# Fitting a helical minibinder to the sheet of a DUF6516 protein

A binding site that mixes oily and charged side chains poses two problems at once. Covering aromatic rings and methionine is generally favorable, but taking water away from an acid or a base is costly unless the binder supplies another partner. The target here, a DUF6516 family protein from Thermodesulfobacteriota, presented such a mixture across several strands and a neighboring loop.

Target sequence: MLIEEYFRHIGQTIEESCSIINSQLVNDKRSLYIGFIEGKLIFLNGSSLRFMEFVNLKAETKRYKYSYHYQDSDDKLVFRYDMAPHHQEVRTFPHHKHTATGDIIESTAPSLAEVLEEIEDFSE

Starting binder, 66 residues: MTREEIIALLRRLIREFREENGTPSYRDRFDLFFRLKELLGIEDIDEFASMFFQAWDEEMEEEARQ

Folding the sequences together gives this model.
Amino acid sequence: MLIEEYFRHIGQTIEESCSIINSQLVNDKRSLYIGFIEGKLIFLNGSSLRFMEFVNLKAETKRYKYSYHYQDSDDKLVFRYDMAPHHQEVRTFPHHKHTATGDIIESTAPSLAEVLEEIEDFSE
Amino acid sequence: MTREEIIALLRRLIREFREENGTPSYRDRFDLFFRLKELLGIEDIDEFASMFFQAWDEEMEEEARQ
Repeated sequence: MLIEEYFRHIGQTIEESCSIINSQLVNDKRSLYIGFIEGKLIFLNGSSLRFMEFVNLKAETKRYKYSYHYQDSDDKLVFRYDMAPHHQEVRTFPHHKHTATGDIIESTAPSLAEVLEEIEDFSE
Repeated sequence: MTREEIIALLRRLIREFREENGTPSYRDRFDLFFRLKELLGIEDIDEFASMFFQAWDEEMEEEARQ
């Protein structure tokens, strides 16, 4: 998959969501298969998602870094997925999910579509 | 240079950028990634990414404690 196709798929995923009222996306293509994308999404209920992905698509989708940070309308963390060098004891290291209570649990790397689906479960 | 030596060097360079320019944005991070990869002459992008983001995360955590 080319990086421009990947960016287009992310844009389509955002457009298909009924709950997003504002989106700001920035991307940078470094080569045919390498680039980054970052975004800020505002939802109907006032919540927000900030995300970024740094990817290489040359063989398989490899995410060198990603972060998905979802906050409620009071700017309080609801959840965050990221990669970090800490918590090597979790089975899915370096992939982590941070919960609203501050717990860190096992998680695989989610897609944007999976994150948006989870956000719809929190639509309040 | 060993992996540990490269990471230590990357941490120093990232810290110097932060001290000179303030907390880096996501875009600053990606610009630095490619600048430092070129500076150090490391061809394997997968190997460099592993070292760079370890160094970056360590420096951002240290900044948060200051």

Every structure and effect described here came from a computer prediction, not a measurement. The binder met the target through helices 2 and 3. Each step made one or more replacements in the template, meaning the best binder design so far.

## Step 1: F34P

Binder F34, on helix 2, lay against target R30 and F54. Replacing it with proline was predicted to impair binding severely, and the template was kept. The variant could not be placed reliably on the target. Proline removes both the aromatic ring and a backbone hydrogen-bond donor, so packing and helix stability may both have suffered.

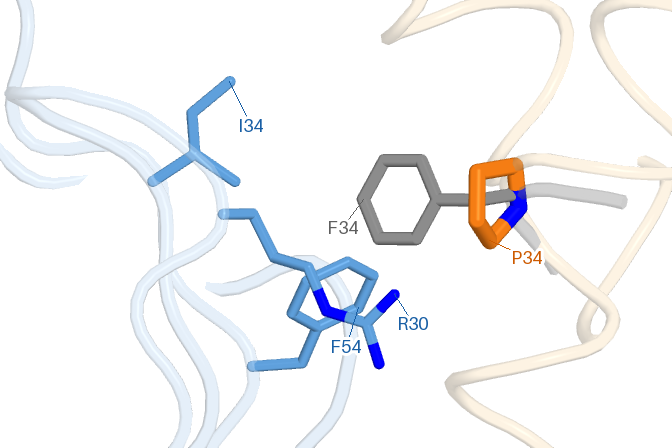
F34P beside target R30, I34 and F54, with the old side chain gray, the new one orange and target residues blue. Throughout, dashed lines are the polar contacts of just the one model drawn; only those that persist from model to model count as bonds in the text.

## Step 2: Y26L, F30Y and D46L

On helix 2, binder Y26 touched target E38 and M52, while F30 covered target F36 and F54. On helix 3, D46 formed a salt bridge with target K62 and a hydrogen bond to target Y64. The triple replacement came out far behind in the prediction and was dropped. No dependable pose emerged. Leucine can make neither of the aspartate's polar bonds, a plausible cause that this combination could not isolate.

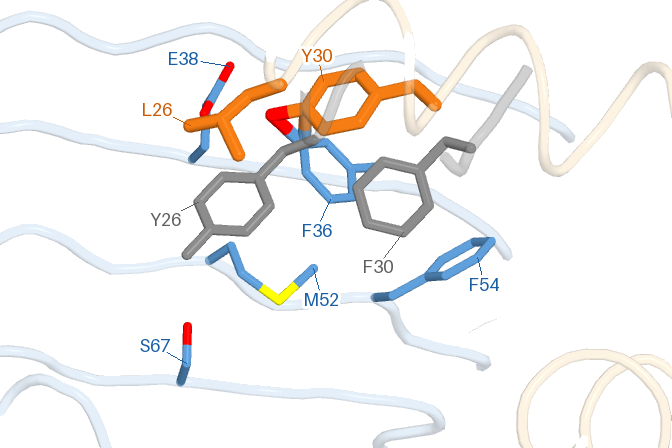
F30Y and Y26L near target F36, E38, M52 and F54.

## Step 3: D57Q

Binder D57, on helix 3, paired with target K65 and touched target P85. With glutamine there, predicted binding was essentially unchanged, so the template stood. Q57 lost the salt bridge but lay along target loop residues A84, P85 and H86, which may have compensated.

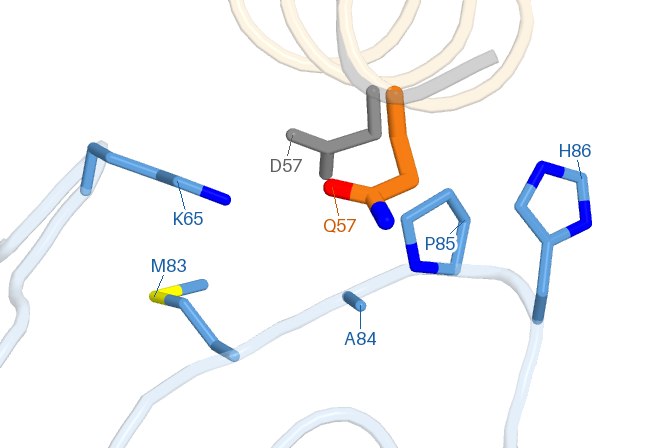
D57Q with target K65, A84, P85 and H86.

## Step 4: F33Y, D46V and E61T

Binder F33, on helix 2, rested on target F54. On helix 3, D46 bonded to target K62 and Y64, and E61 hydrogen-bonded to target H86. Predicted binding was sharply reduced by the three replacements, and none was retained. The variant's position was too uncertain to assign contacts. Lost polar bonds may have contributed, as may placing two β-branched residues, which helices tend to disfavor, in helix 3.

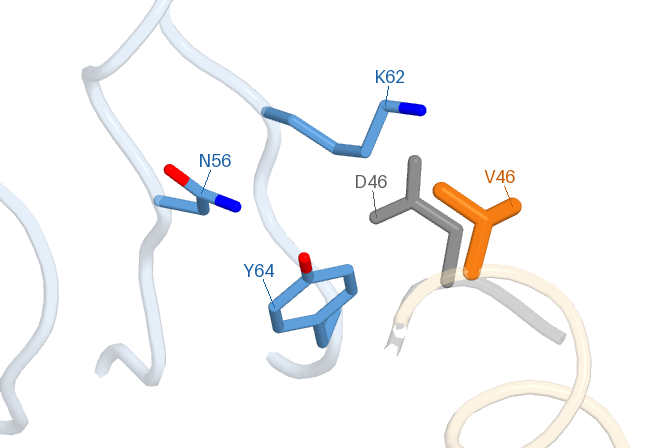
D46V near target N56, K62 and Y64, with the variant laid onto the template's pose.

## Step 5: L9E and R29H

Binder L9, on helix 1, had no steady contact with the target, and R29, on helix 2, only grazed target M52 and K65. The pair was predicted to improve binding and entered the template. E9 also lacked a steady contact, while H29 settled against target F36. Removing a positive charge near target K65 may have helped, although neither replacement was tested alone.

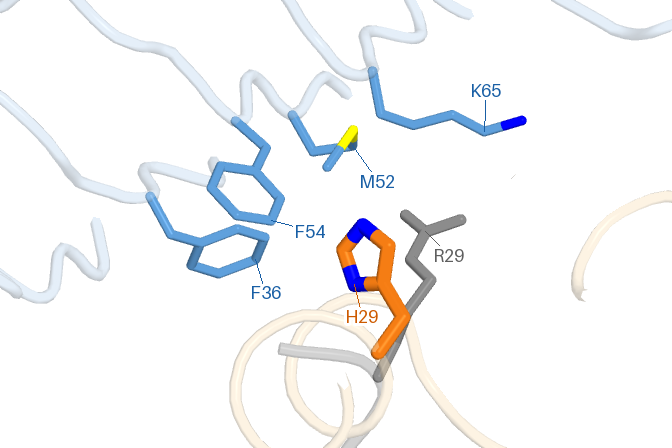
R29H among target F36, M52, F54 and K65.

## Step 6: F30Y

In the new template, binder F30 lay across target D28, G35, F36 and F54. Tyrosine came out about level in the prediction and was not adopted. It kept those contacts and added a hydrogen bond to target D28, while binder H29 lost touch with target F36. The new bond perhaps only repaid the cost of taking the hydroxyl out of water. This tolerance suggested that F30Y was not the main problem in step 2.

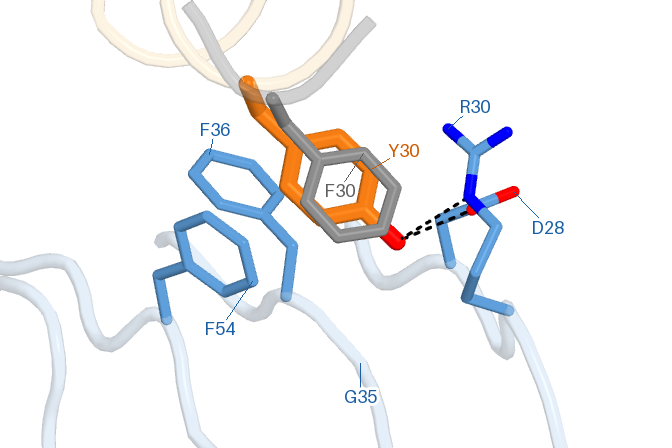
F30Y with target D28, G35, F36 and F54.

## Step 7: F34R

Arginine replaced binder F34, the ring adjoining target R30 and F54. Predicted binding fell steeply, and phenylalanine stayed. R34 still touched target R30 but no longer reached target F54, and binder H29 lost its contact with target F36. Trading aromatic packing for two neighboring positive charges was the likely cost.

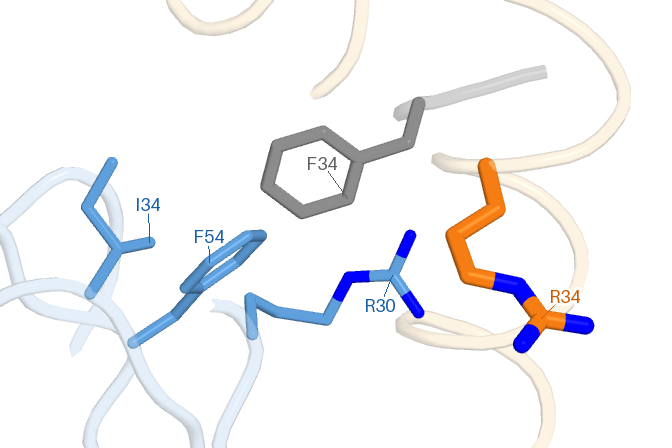
F34R beside target R30, I34 and F54.

## Step 8: R27A

Binder R27, on helix 2, formed a salt bridge with target D28. Trimming it to alanine left predicted binding about the same, and the template kept arginine. A27 merely brushed target F36 and E38. The bridge apparently contributed little, as is common when water competes for both charges.

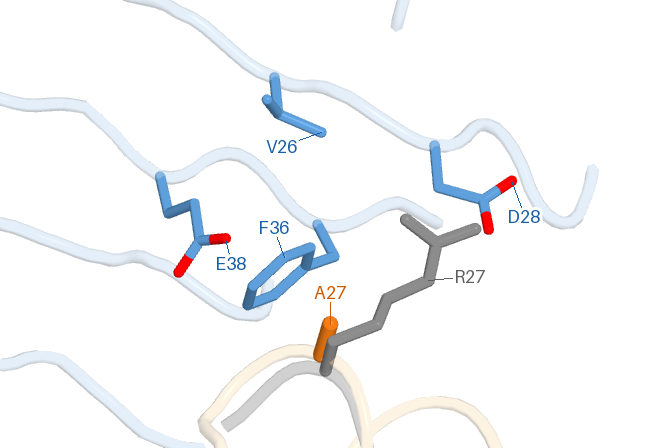
R27A near target V26, D28, F36 and E38.

## Step 9: H29Y, A49I and D57L

Binder H29 touched target F36, A49 on helix 3 met target Y64, and D57 paired with target K65 beside the loop. Together, the replacements were predicted to impair binding and were set aside. I49 reached target F54 as well as Y64, but Y29 found no steady partner, L57 kept only target P85, and binder D46 no longer packed against target K62. The added hydrophobic bulk seemingly did not repay these losses.

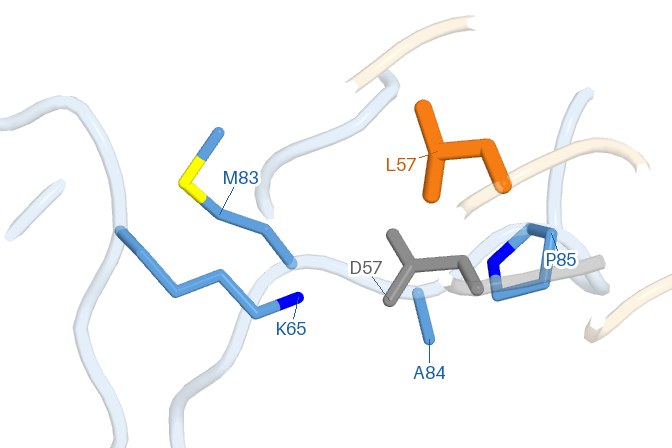
D57L with target K65, M83, A84 and P85.

## Step 10: L36Y, A49S and F53M

Binder L36, on helix 2, had no steady target partner. On helix 3, A49 touched target Y64, and F53 sat against target F54, Y64 and K65. This variant came out ahead in the prediction and became the template.

Y36 made no steady contact either, S49 stayed on target Y64, and M53 met target P94. Elsewhere, binder Y26 gained target K65, H29 moved from target F36 to F54, and D57 lost its salt bridge. Flexible methionine may have let the helices settle differently, but no single replacement could be credited.

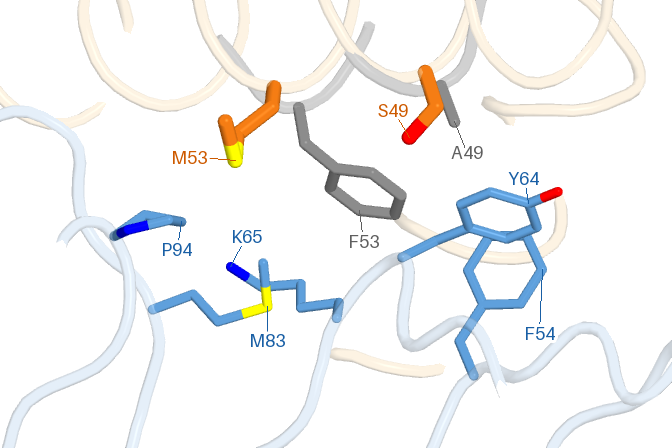
F53M and A49S among target F54, Y64, K65 and P94.

## Step 11: F30I

Binder F30, still spanning target D28, G35, F36 and F54, became isoleucine. Predicted binding was greatly reduced, so the template was retained. I30 held the two target phenylalanines but lost target D28 and G35. Binder Y26 and R27 also shed contacts, although D31 gained a salt bridge with target R30. A short, branched side chain probably could not cover the surface that suited phenylalanine or tyrosine.

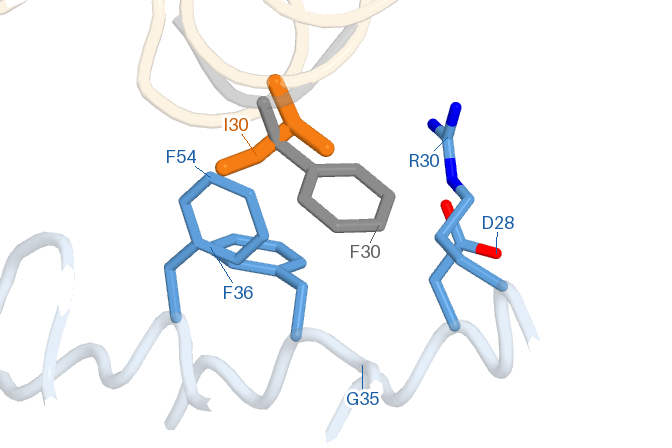
F30I with target D28, R30, G35, F36 and F54.

## Step 12: F34Y and I45W

Binder F34 contacted target R30 and F54, and I45, on helix 3, leaned on target Y64. Enlarging both was predicted to impair binding markedly, and neither replacement was kept. Y34 lost target F54, while W45 added target I34. Binder D31 and F33 gained contacts, but D46 lost its hydrogen bond to target Y64. As in step 7, separating binder position 34 from target F54 may have been costly, though the bulky tryptophan could also have been responsible.

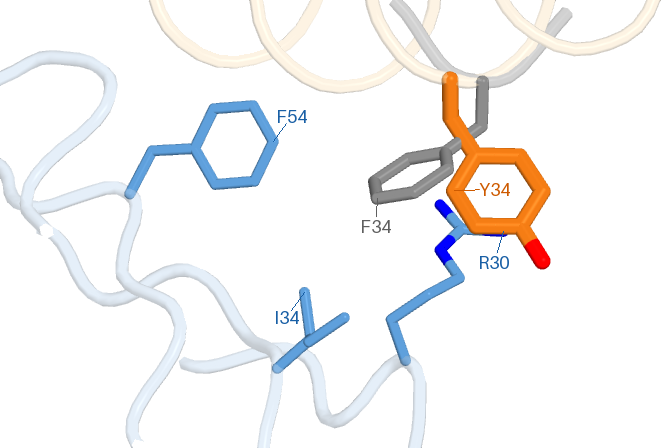
F34Y beside target R30, I34 and F54.

## Step 13: H29M

Binder H29 now rested against target F54 and K65. With methionine in its place, predicted binding was improved, and the replacement was carried forward. M29 kept both partners, and binder M53 gained target F54, Y64 and K65, although Y26 lost a hydrogen bond to target S67. A pliable, nonpolar chain probably fitted the target's ring and the hydrocarbon stem of its lysine better than histidine had.

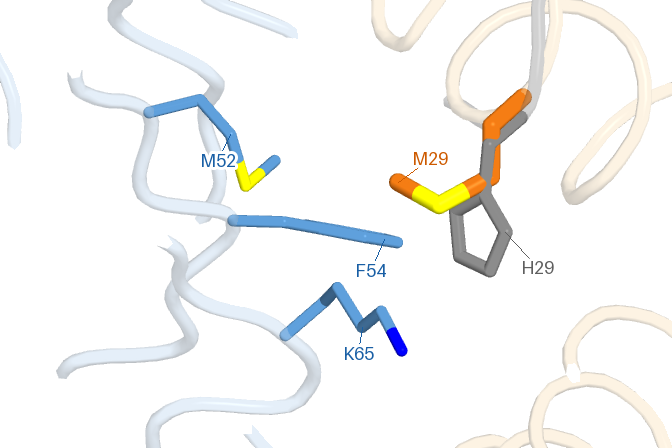
H29M with target M52, F54 and K65.

## Step 14: M29K, D46T and E58K

Binder M29 lay on target F54 and K65, D46 bonded to target K62 and Y64, and E58, on helix 3, skimmed target P85. The combination came out far behind in the prediction and was discarded. It had no reliable pose. Repulsion between binder K29 and target K65 was one possible cause, and loss of the aspartate's salt bridge was another.

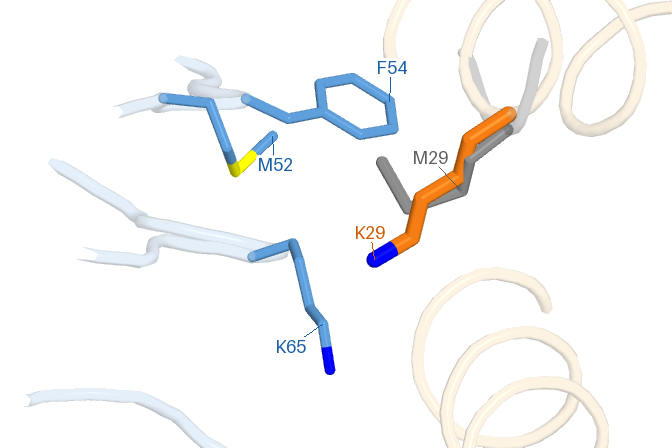
M29K near target M52, F54 and K65, with the variant laid onto the template's pose.

## Step 15: E38R

Binder E38, on helix 2, made no lasting contact with the target. Reversing its charge had little effect on predicted binding, and the template stood. R38 found no partner either, which probably explained the indifference.

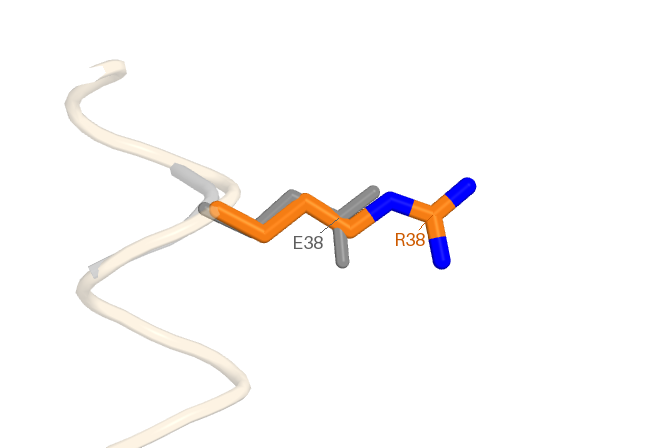
E38R on the binder, with no target residue close enough to be drawn.

## Step 16: F30H, F33Y and I45R

Binder F30 covered target D28, G35, F36 and F54, F33 also met target F54, and I45 touched target Y64. Predicted binding was drastically reduced, and all three replacements were dropped. No trustworthy arrangement of the complex emerged. Each replacement added polarity against an aromatic target surface, which may have undermined the hydrophobic center of the interface.

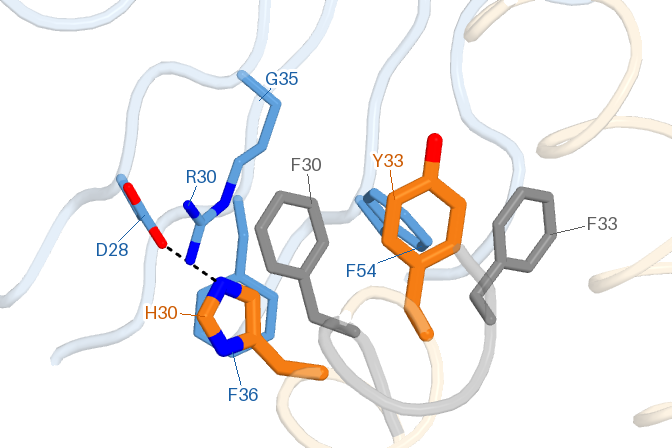
F30H and F33Y near target D28, G35, F36 and F54.

## Step 17: E58L

Binder E58, in only glancing contact with target P85, became leucine. Predicted binding was much the same, and glutamate remained in the template. L58 had no steady partner, suggesting that this position lay too far out for a hydrophobic side chain to help.

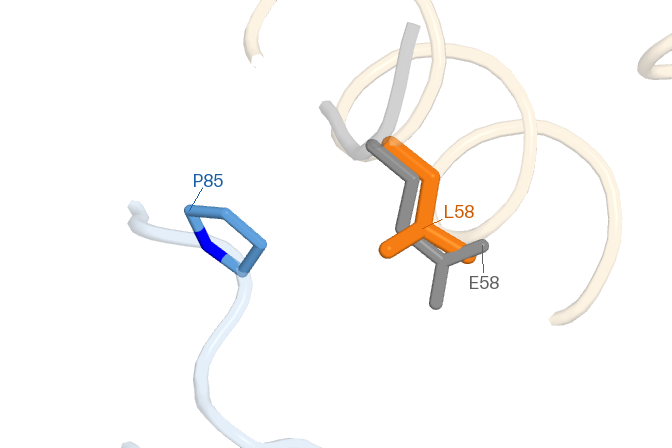
E58L near target P85.

## Step 18: Y26D and S49A

Binder Y26 spread over target F36, M52, K65 and S67, while S49 touched target Y64. The pair came out roughly even with the template in the prediction and was not adopted. D26 kept target F36 and M52 but sat near the like charge of target E38, and A49 still met target Y64. The contacts did not explain why losing the ring cost so little.

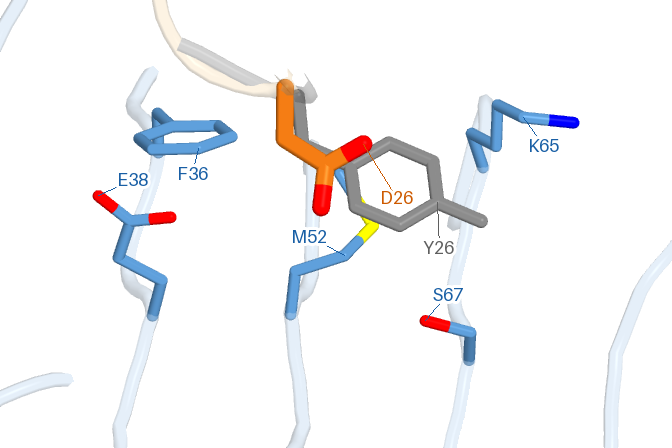
Y26D among target F36, E38, M52, K65 and S67.

## The resulting design

The best design was the template from step 13, carrying L9E, R29M, L36Y, A49S and F53M relative to the start. Its predicted binding was greatly improved over the starting binder's, and its interface was modelled with confidence.

Final sequence: MTREEIIAELRRLIREFREENGTPSYRDMFDLFFRYKELLGIEDIDEFSSMFMQAWDEEMEEEARQ

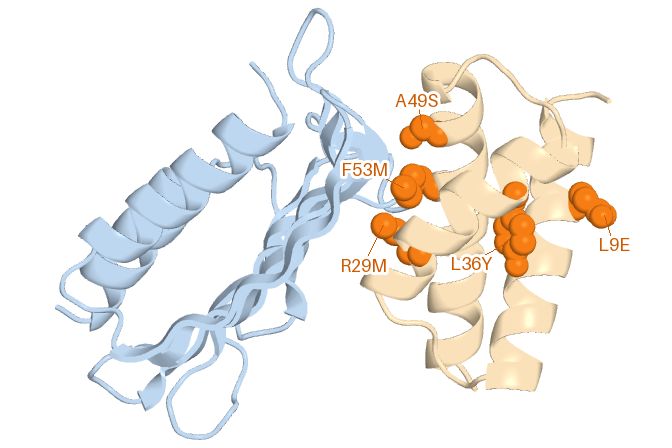
The whole final complex, with the target pale blue, the binder pale orange and side chains that differ from the start as orange spheres.

## What this target wanted from a binder

The predictions favored a nonpolar cluster around target F54, built from binder M29, F30, F33, F34 and M53. Position 30 appeared to need a broad aromatic ring, accepting tyrosine but not isoleucine. Position 34 did best with phenylalanine. Position 29 favored flexible, uncharged methionine, the only replacement predicted to improve binding on its own.

On helix 3, the favored designs met target Y64 with binder I45 and a small residue at position 49, and kept D46 bonded to target K62 and Y64. Every variant lacking that aspartate fell far behind, although each carried other replacements too. The salt bridges from binder R27 and D57 seemed dispensable, and single replacements at binder positions 38 and 58 made little difference.

The predictions argued against proline within helix 2, positive charge facing target R30 and, less certainly, positive charge beside target K65 or several polar replacements over the target's aromatic patch.